A binder for this site on the NC1 domain of the human collagen alpha-3(IV) chain faced a mixed surface of strands, loops and short helical stretches, with oily and polar groups side by side. Covering such a surface means displacing water, and the chemical problem was how to recover that cost. All the structures described here were computed, and every gain, loss or tie was likewise an estimate rather than a measurement.

Target sequence: GFVFTRHSQTTAIPSCPEGTVPLYSGFSFLFVQGNQRAHGQDLGTLGSCLQRFTTMPFLFCNVNDVCNFASRNDYSYWLSTPALMPMNMAPITGRALEPYISRCTVCEGPAIAIAVHSQTTDIPPCPHGWISLWKGFSFIMFTSAGSEGTGQALASPGSCLEEFRASPFLECHGRGTCNYYSNSYSFWLASLNPERMFRKPIPSTVKAGELEKIISRCQVCMKKR

Starting minibinder, 90 residues: SEKEEEAREFLASLSPRKRRALRRFLRDNFGVESEEEVLAFLAEEDEDNLELGKNFVQALDFIPGEYRRMLVIKRNKKNPGEEDVYEAEL

Modelled complex:
Amino acid sequence: GFVFTRHSQTTAIPSCPEGTVPLYSGFSFLFVQGNQRAHGQDLGTLGSCLQRFTTMPFLFCNVNDVCNFASRNDYSYWLSTPALMPMNMAPITGRALEPYISRCTVCEGPAIAIAVHSQTTDIPPCPHGWISLWKGFSFIMFTSAGSEGTGQALASPGSCLEEFRASPFLECHGRGTCNYYSNSYSFWLASLNPERMFRKPIPSTVKAGELEKIISRCQVCMKKR
Amino acid sequence: SEKEEEAREFLASLSPRKRRALRRFLRDNFGVESEEEVLAFLAEEDEDNLELGKNFVQALDFIPGEYRRMLVIKRNKKNPGEEDVYEAEL
Repeated sequence: GFVFTRHSQTTAIPSCPEGTVPLYSGFSFLFVQGNQRAHGQDLGTLGSCLQRFTTMPFLFCNVNDVCNFASRNDYSYWLSTPALMPMNMAPITGRALEPYISRCTVCEGPAIAIAVHSQTTDIPPCPHGWISLWKGFSFIMFTSAGSEGTGQALASPGSCLEEFRASPFLECHGRGTCNYYSNSYSFWLASLNPERMFRKPIPSTVKAGELEKIISRCQVCMKKR
Repeated sequence: SEKEEEAREFLASLSPRKRRALRRFLRDNFGVESEEEVLAFLAEEDEDNLELGKNFVQALDFIPGEYRRMLVIKRNKKNPGEEDVYEAEL
């Protein structure tokens, strides 16, 4: 069968869409940053669903079988829930982390799943002969400032996040702490008014609730057999 | 400065297509157009402009050519419910 990952963006383990079956569940993992390089997973792939959460999911091992567990420059990034961060941006640690980490399920279906993007505020229809798996917002990439990020191919289910958030990820350090990274950028496909396609953009500050009105919508679709 | 040198190296590394897209993005969202203005903007010590430029160029690798617009959203530290939004015409 064909494998894909669904992310709840909440603390609830998501169900697999009708016509597909769950293989396992986990925590929504995006990428690690070490040695100034990012190494990430497409959110539509099984690699983005780790069965165990840890603030630092990797080790650096040398030829003498000595392993170093995280340096202060090493980070992991996980898809977040809607839980609000403290206003003072203090790091979150221990069991207090659990409300902030999105859950995921790896699903198997009879055909490949793809994302379709409308470039409007309307949910696009699936192509004729394809069924809908979920609807979302057209997501491209997230980065921390000063580092490489990890993006989603727009054909991938990982580019169609069910919930829009301007800061959709939690940054975690190997010493067991996580926070929102204030010097980060998220990249989303824009909605277009066909009558205004060629107008110049104007920079602005927009409230989060109003941002949904300018983000492209998407649907993940799977071909009927 | 180190940041100015890094900005020069970054700009020199870009393909013509990526350079045009970045310069258009900076002109349209920040009013920065000349080569000297672009370098100064990217080299600003107390800003994350160089990082923004590098991340913008990286994002271009994920956008098929038929998609003509992208939004770049930065969290507003002072007002967490308000975001800075920049739009790229590709």

## Variant 1: Q58K

Q58K, in the binder's fourth helix, was predicted to bind just as poorly as the starting design. It replaced a neutral amide with a longer, positively charged side chain, but neither version could be placed reliably on the target, so there were no contacts to compare. The starting design remained the baseline.

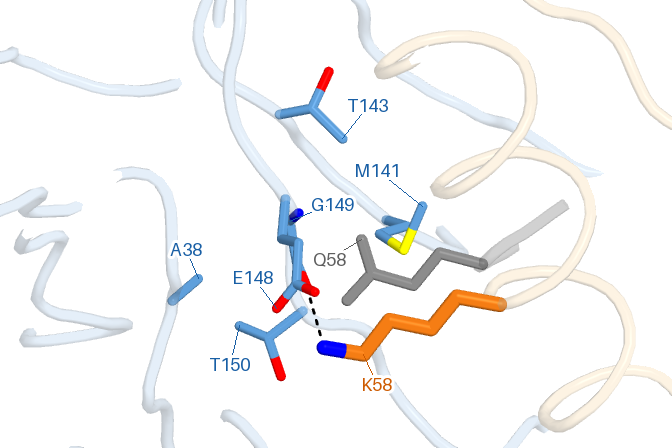
Q58K near target Met141, Thr143, Glu148 and Gly149, with the old side chain in gray, the new one in orange and target residues in blue. Throughout, dashed lines are the polar contacts of just the one model drawn; the text follows the consensus of the predictions, so the two can differ.

## Variant 2: E66Y

With E66Y, the modelled interaction stayed equally poor. Trading an acid for an aromatic ring in this binder loop left the binding orientation unresolved, and the change was dropped.

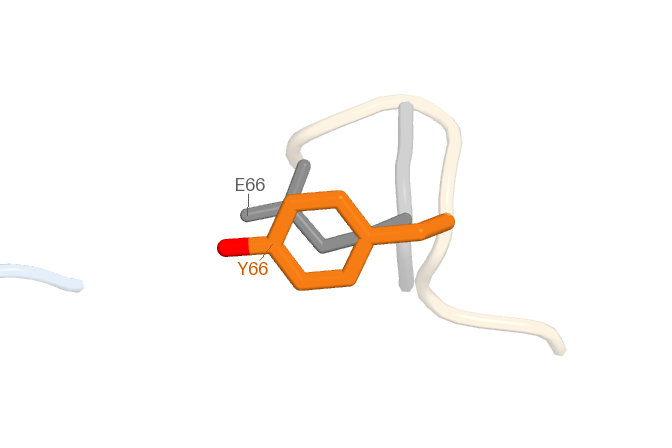
E66Y, with no target residue near enough to draw.

## Variant 3: V72S

The predicted effect of V72S was neutral. A small hydroxyl replaced a branched hydrocarbon in the binder's first strand, but the design still had no dependable position on the target. Valine stayed.

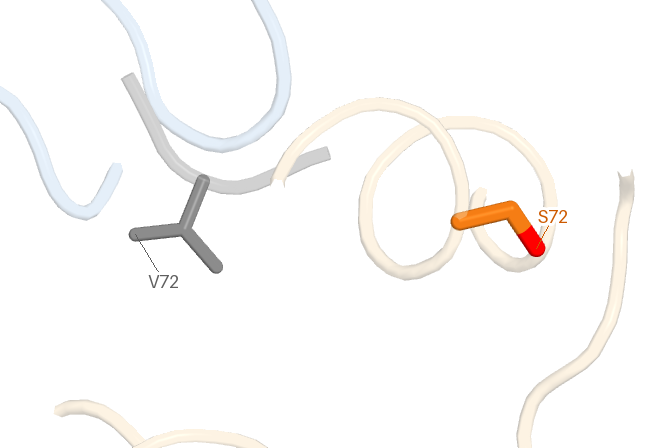
V72S, with the old binder overlaid on the new pose and no target residue within drawing range.

## Variant 4: K74N

K74N left predicted binding as poor as before. Shortening this first-strand side chain and removing its positive charge produced no trustworthy complex, so the baseline was still the starting sequence.

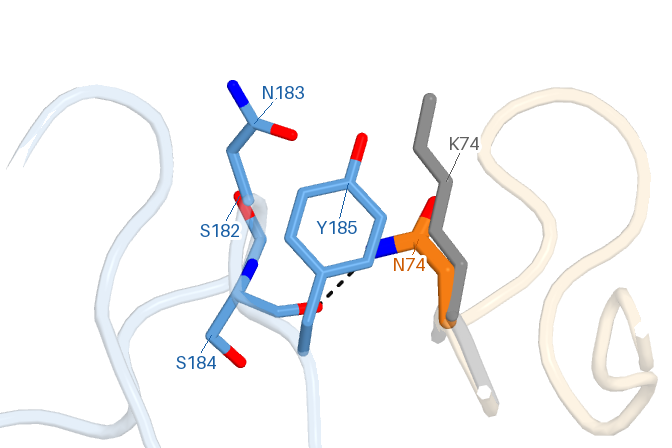
K74N beside target Ser182, Asn183, Ser184 and Tyr185.

## Variant 5: F62Y

F62Y made the modelled interaction stronger and became the new baseline. With phenylalanine at this fourth-helix position, the binder's placement had been uncertain. With tyrosine, it settled into a defined complex, where the ring lay against target Met141, Gly151 and Gln152 and the side chain hydrogen-bonded to the Gly151 backbone.

The two residues differ only by a hydroxyl. Glycine leaves its backbone unusually accessible, so a plausible reading was that the hydroxyl supplied a directional anchor on this loop while the ring covered the neighboring methionine.

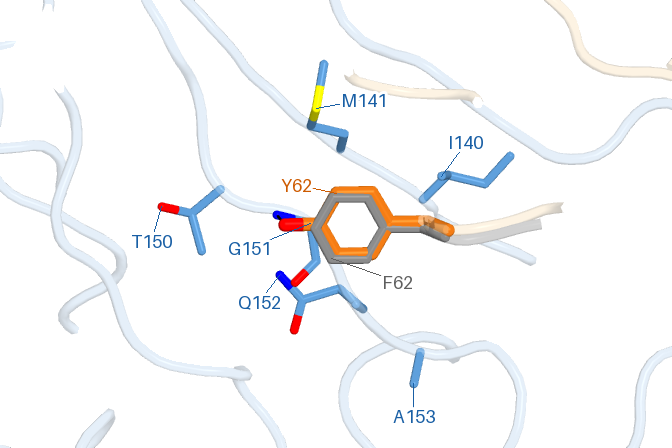
F62Y among target Ile140, Met141, Gly151 and Gln152.

## Variant 6: E51D

E51D was predicted to bind about as well as the baseline. Both acids, projecting from the fourth helix, touched target Ala145 and Gly146, and the shorter aspartate added a hydrogen bond to the Gly146 backbone.

Elsewhere the binder gained some packing, but its Arg75 lost a hydrogen bond to target Ser167 and its Arg69 came near the like charge of target Arg199. These shifts may have cancelled out, and the change was not kept.

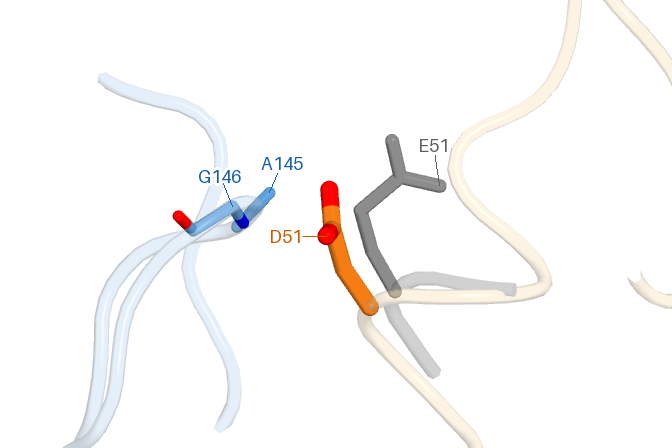
E51D next to target Ala145 and Gly146.

## Variant 7: E87F

Putting a ring into the second strand with E87F made no appreciable difference to the modelled interaction. Glutamate had rested on target Pro201, and phenylalanine reached Ile202 as well. Binder Asp28 gained a salt bridge to target Lys200, while binder Arg69 lost its backbone pairing with target Ala190. The new contacts seemed to be offset by losses, and the baseline kept glutamate.

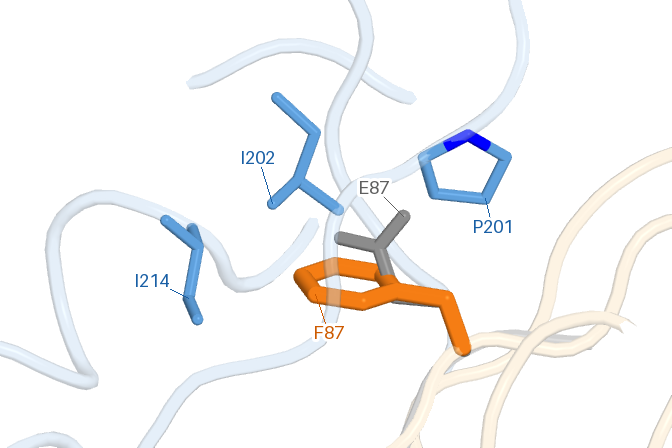
E87F with target Pro201, Ile202 and Ile214.

## Variant 8: A59L

A59L had a negative predicted effect and was discarded. The alanine, in the fourth helix, had sat against target Met141 and Phe187, whereas the leucine variant could no longer be positioned with confidence. Those neighbors would ordinarily suit a hydrophobic residue, so size was the likely problem: a methyl group could fit where leucine might have pushed the helix away.

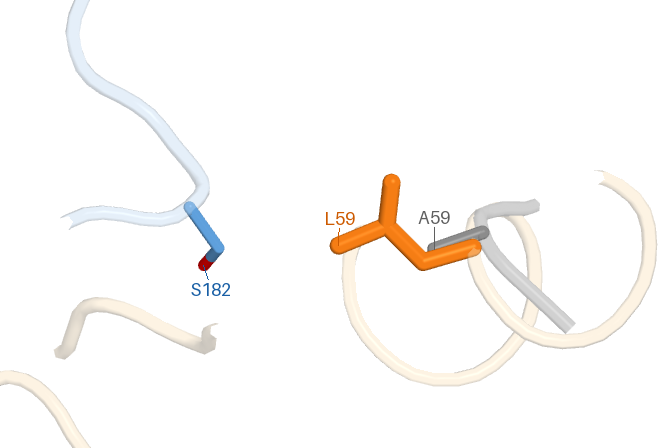
A59L near target Ser182, with the old binder superimposed on the new pose.

## Variant 9: R69Y

The modelled interaction became slightly weaker with R69Y, so arginine stayed. In the binder's first strand, Arg69 had paired backbone to backbone with target Ala190 and leaned on Leu192. Tyrosine could in principle make the same backbone bond, but its complex was too uncertain to interpret. A rigid ring may have been harder to accommodate than a flexible chain.

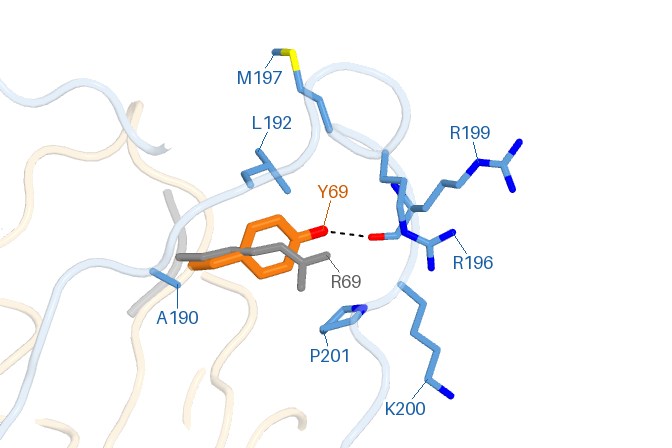
R69Y alongside target Ala190, Leu192, Arg196, Met197 and Arg199.

## Variant 10: I73V

I73V was predicted to bind worse and was set aside. This first-strand isoleucine had nestled among target Phe164, Ala166, Trp188 and Leu211, with its backbone hydrogen-bonded to that of Ser186. With valine, no reliable arrangement emerged. Both residues are branched and well suited to strands, which suggested that the extra carbon of isoleucine was needed to fill this hydrophobic patch.

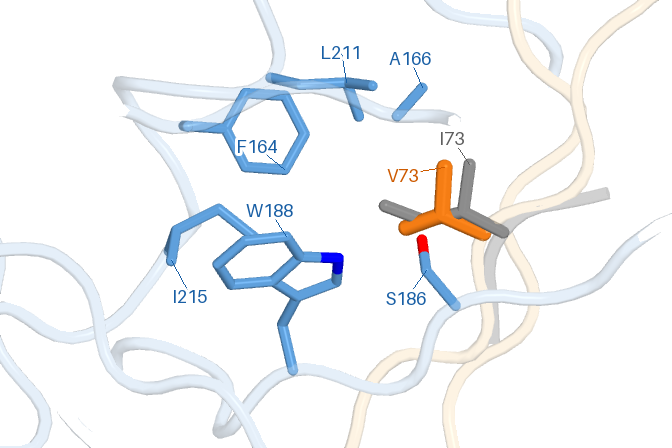
I73V amid target Phe164, Ala166, Ser186, Trp188 and Leu211.

## Variant 11: E82L

E82L made the modelled interaction far stronger and joined F62Y in the baseline. From the loop leading into the binder's second strand, glutamate had touched only target Thr205. Leucine kept that contact and also lay against Lys207. Elsewhere, binder Arg68 gained a backbone hydrogen bond to target Gln119, and binder Arg69 and Glu83 reached target Met197 and Ala208, respectively.

An acid might have looked like the natural partner for lysine, but the glutamate had formed no salt bridge with it. Lysine also has a long hydrocarbon stem, and leucine probably covered this without the cost of stripping water from a carboxylate.

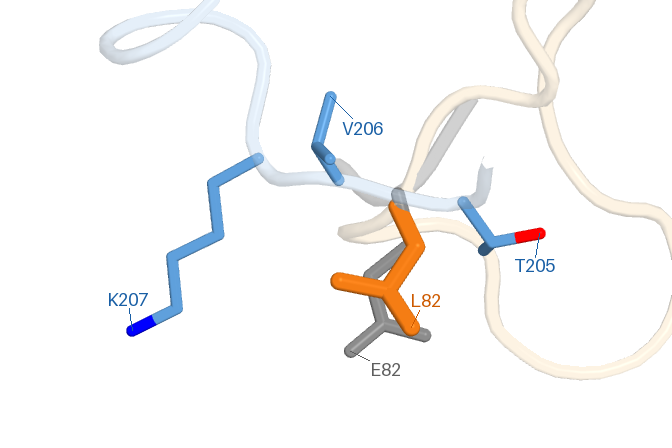
E82L beside target Thr205, Val206 and Lys207.

## Variant 12: Q58W

Q58W was predicted to bind far worse, and the baseline stood. In the now defined complex, binder Gln58 had contacted target Met141, Glu148 and Gly149 and hydrogen-bonded to the Gly149 backbone. Tryptophan touched the same residues but lacked that bond, and neighboring binder Ala59 lost contact with target Phe187. Despite some new contacts elsewhere, the bulky ring appeared both to remove a polar anchor and to disturb the seating of the helix.

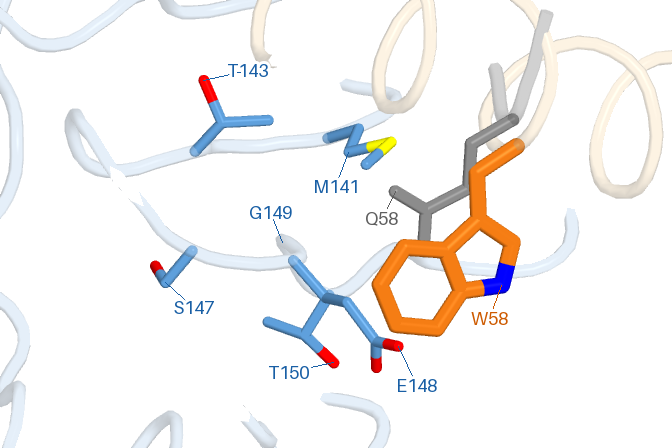
Q58W with target Met141, Thr143, Glu148 and Gly149.

## Variant 13: E83F

The predicted effect of E83F was positive, and it was carried forward with F62Y/E82L. This second-strand residue kept its backbone pairing with target Val206 and its contacts with Ala166 and Ala208, although it no longer touched Leu211. Binder Asn55 also gained a hydrogen bond to the target's Gly146 backbone and a contact with its Tyr185.

The local contacts alone did not explain the gain. Alanine side chains offer nothing to stabilize a charge, so a nonpolar ring may simply have suited these surroundings better.

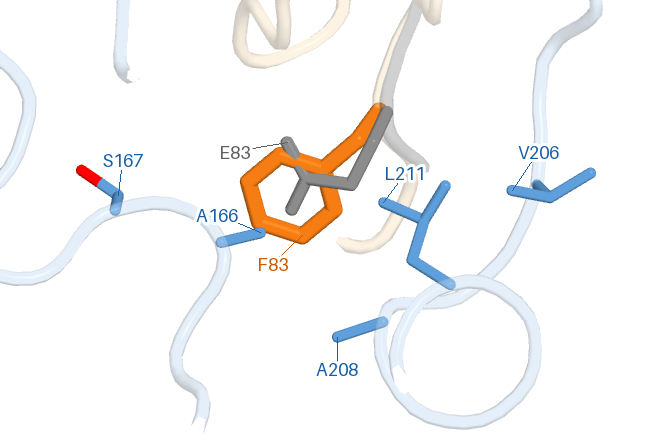
E83F near target Ala166, Val206, Ala208 and Leu211.

## Variant 14: Q58A

Trimming the side chain with Q58A weakened the modelled interaction, and glutamine was retained. Alanine still reached target Met141 but lost both the Glu148 contact and the hydrogen bond to the Gly149 backbone. Nearby, binder Asn55 exchanged its bond to target Gly146 for one to Thr143.

A large and a small replacement had now both lost the bond to target Gly149 and both fared worse, pointing to the reach and polar tip of glutamine. The earlier lysine, tried before there was a defined complex, said little either way.

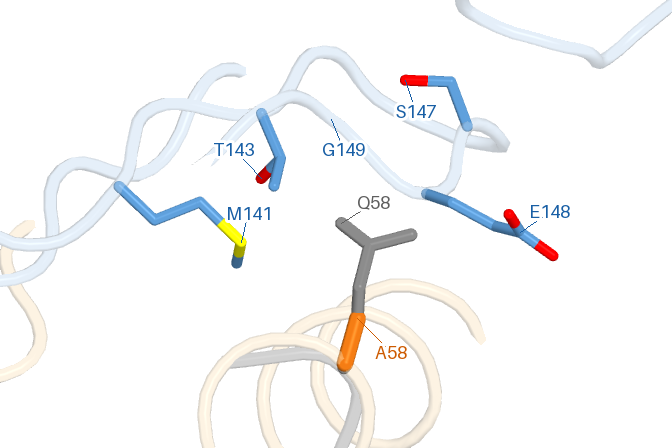
Q58A next to target Met141, Ser147, Glu148 and Gly149.

## Variant 15: L71H

For L71H, the predicted effect was negative, leaving the baseline as it was. Like leucine, histidine at this first-strand position paired with the backbone of target Trp188 and touched Ala190 and Ile214. It even added a hydrogen bond to the Ile214 backbone. That bond perhaps failed to repay the cost of placing a polar ring between hydrophobic neighbors. Binder Tyr62 also lost its contact with target Gln152.

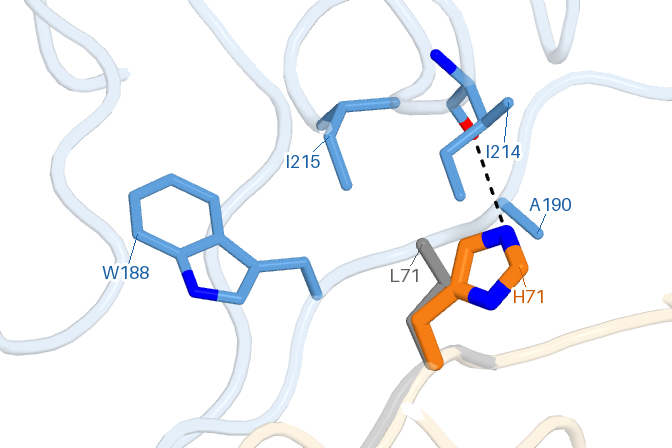
L71H among target Trp188, Ala190, Ile214 and Ile215.

## Variant 16: M70Y

The modelled interaction got much weaker with M70Y, which was rejected. Both side chains extended from the first strand onto target Ile140 and Phe187, so the immediate partners did not explain the drop. In the fourth helix, however, binder Asn55 lost its hydrogen bonds to the backbone of target Gly146 and Ser147, along with its contact with Tyr185. Other hydrogen bonds formed, suggesting that the broad, stiff ring had shifted the helix into a less favorable fit.

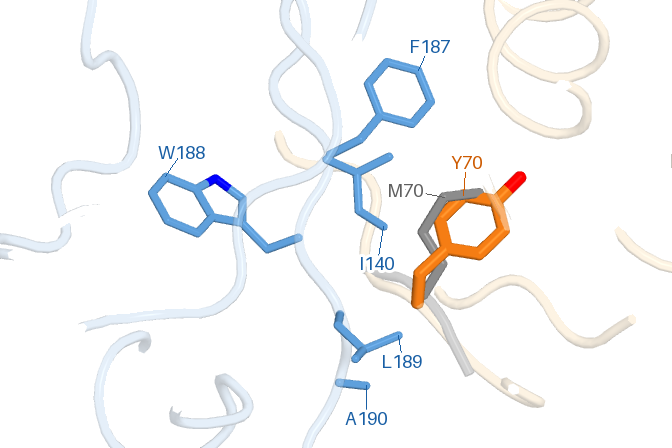
M70Y beside target Ile140, Phe187 and Leu189.

## Variant 17: Y62Q

Y62Q was predicted to bind worse, so tyrosine stayed. Glutamine touched only target Gly151, giving up the hydrogen bond to its backbone and the packing against Met141 and Gln152. Phenylalanine had offered a ring without a polar tip, and glutamine offered a polar tip without a ring. Together, the comparisons suggested that this position benefited from having both.

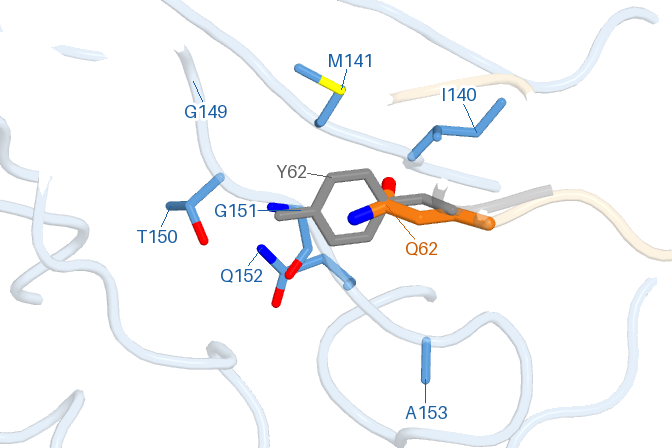
Y62Q with target Met141, Gly151 and Gln152.

## Variant 18: M70V

M70V left the modelled interaction essentially unchanged and was not adopted. Valine preserved methionine's contacts with target Ile140 and Phe187. Binder Arg68 lost its backbone bond to target Gln119, but binder Asn55 kept its hydrogen bonds. Set beside the tyrosine result, this implied room for a compact or flexible hydrophobic residue, but not for a large ring with a polar end.

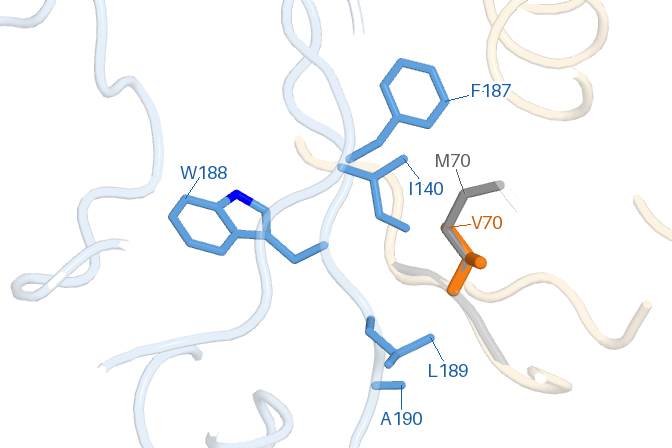
M70V near target Ile140, Phe187 and Trp188.

## Variant 19: P80V

P80V had a slightly negative predicted effect, and proline remained. In the loop between the binder's strands, proline had touched target Met87, and valine reached Tyr181 too. Farther away, binder Asp48 switched its hydrogen bond from target Asn183 to Tyr185. The contacts gave no clear cause for the small loss, though proline's restricted backbone may have helped hold the loop in shape.

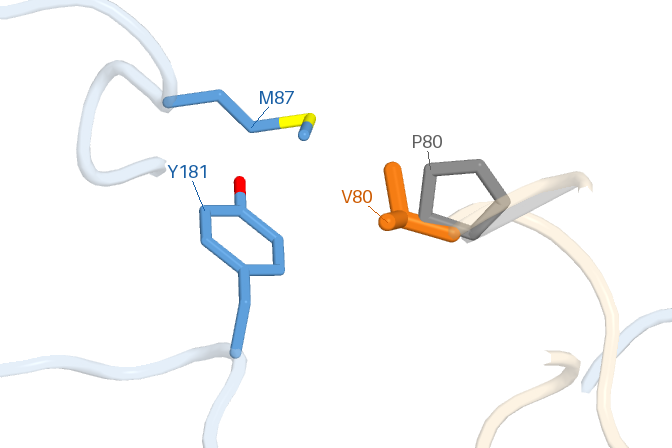
P80V alongside target Met87 and Tyr181.

## The final design and what the predictions favored

The best design overall was F62Y/E82L/E83F. It had a confidently modelled interface and was predicted to bind far better than the start.

Final sequence: SEKEEEAREFLASLSPRKRRALRRFLRDNFGVESEEEVLAFLAEEDEDNLELGKNFVQALDYIPGEYRRMLVIKRNKKNPGLFDVYEAEL

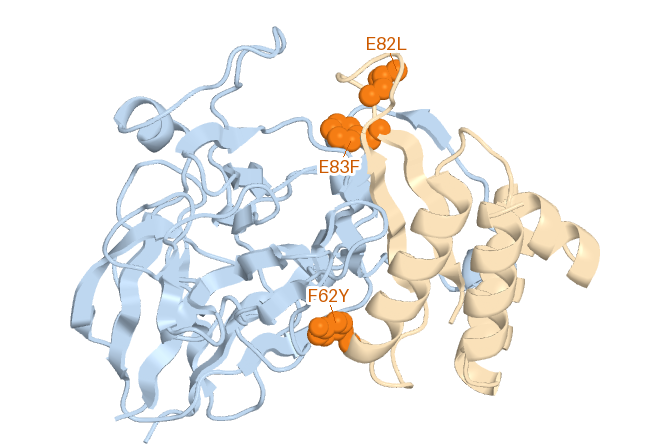
The whole final complex, with the target in pale blue, the binder in pale orange and the F62Y/E82L/E83F side chains as orange spheres.

Along the binder's fourth helix, the predictions favored side chains that combined packing with hydrogen bonds to the backbone of the target's glycine-rich loop. Binder Tyr62 and Gln58 bonded to target Gly151 and Gly149, respectively, while both covered Met141. Binder Asn55 played a similar part, though it was never varied. Position 59, facing target Met141 and Phe187, did better with a small alanine than with leucine.

The binder's strands paired with the target's backbone through residues 69, 71, 73, 83 and 85. Around that framework, the predictions mostly favored nonpolar side chains of suitable size: methionine or valine at 70, leucine at 71, isoleucine at 73, and leucine and phenylalanine in place of the acids at 82 and 83. Arginine at 69 and proline at 80 were mild preferences, while the changes at 51 and 87 made little difference.

The predictions argued against extra bulk at binder positions 58, 59 and 70, trimming at 58 or 73, losing the ring or hydroxyl at 62, and a polar ring at 71. An added contact was not enough by itself: the favored residues matched both the space available and the polarity of the target surface they covered.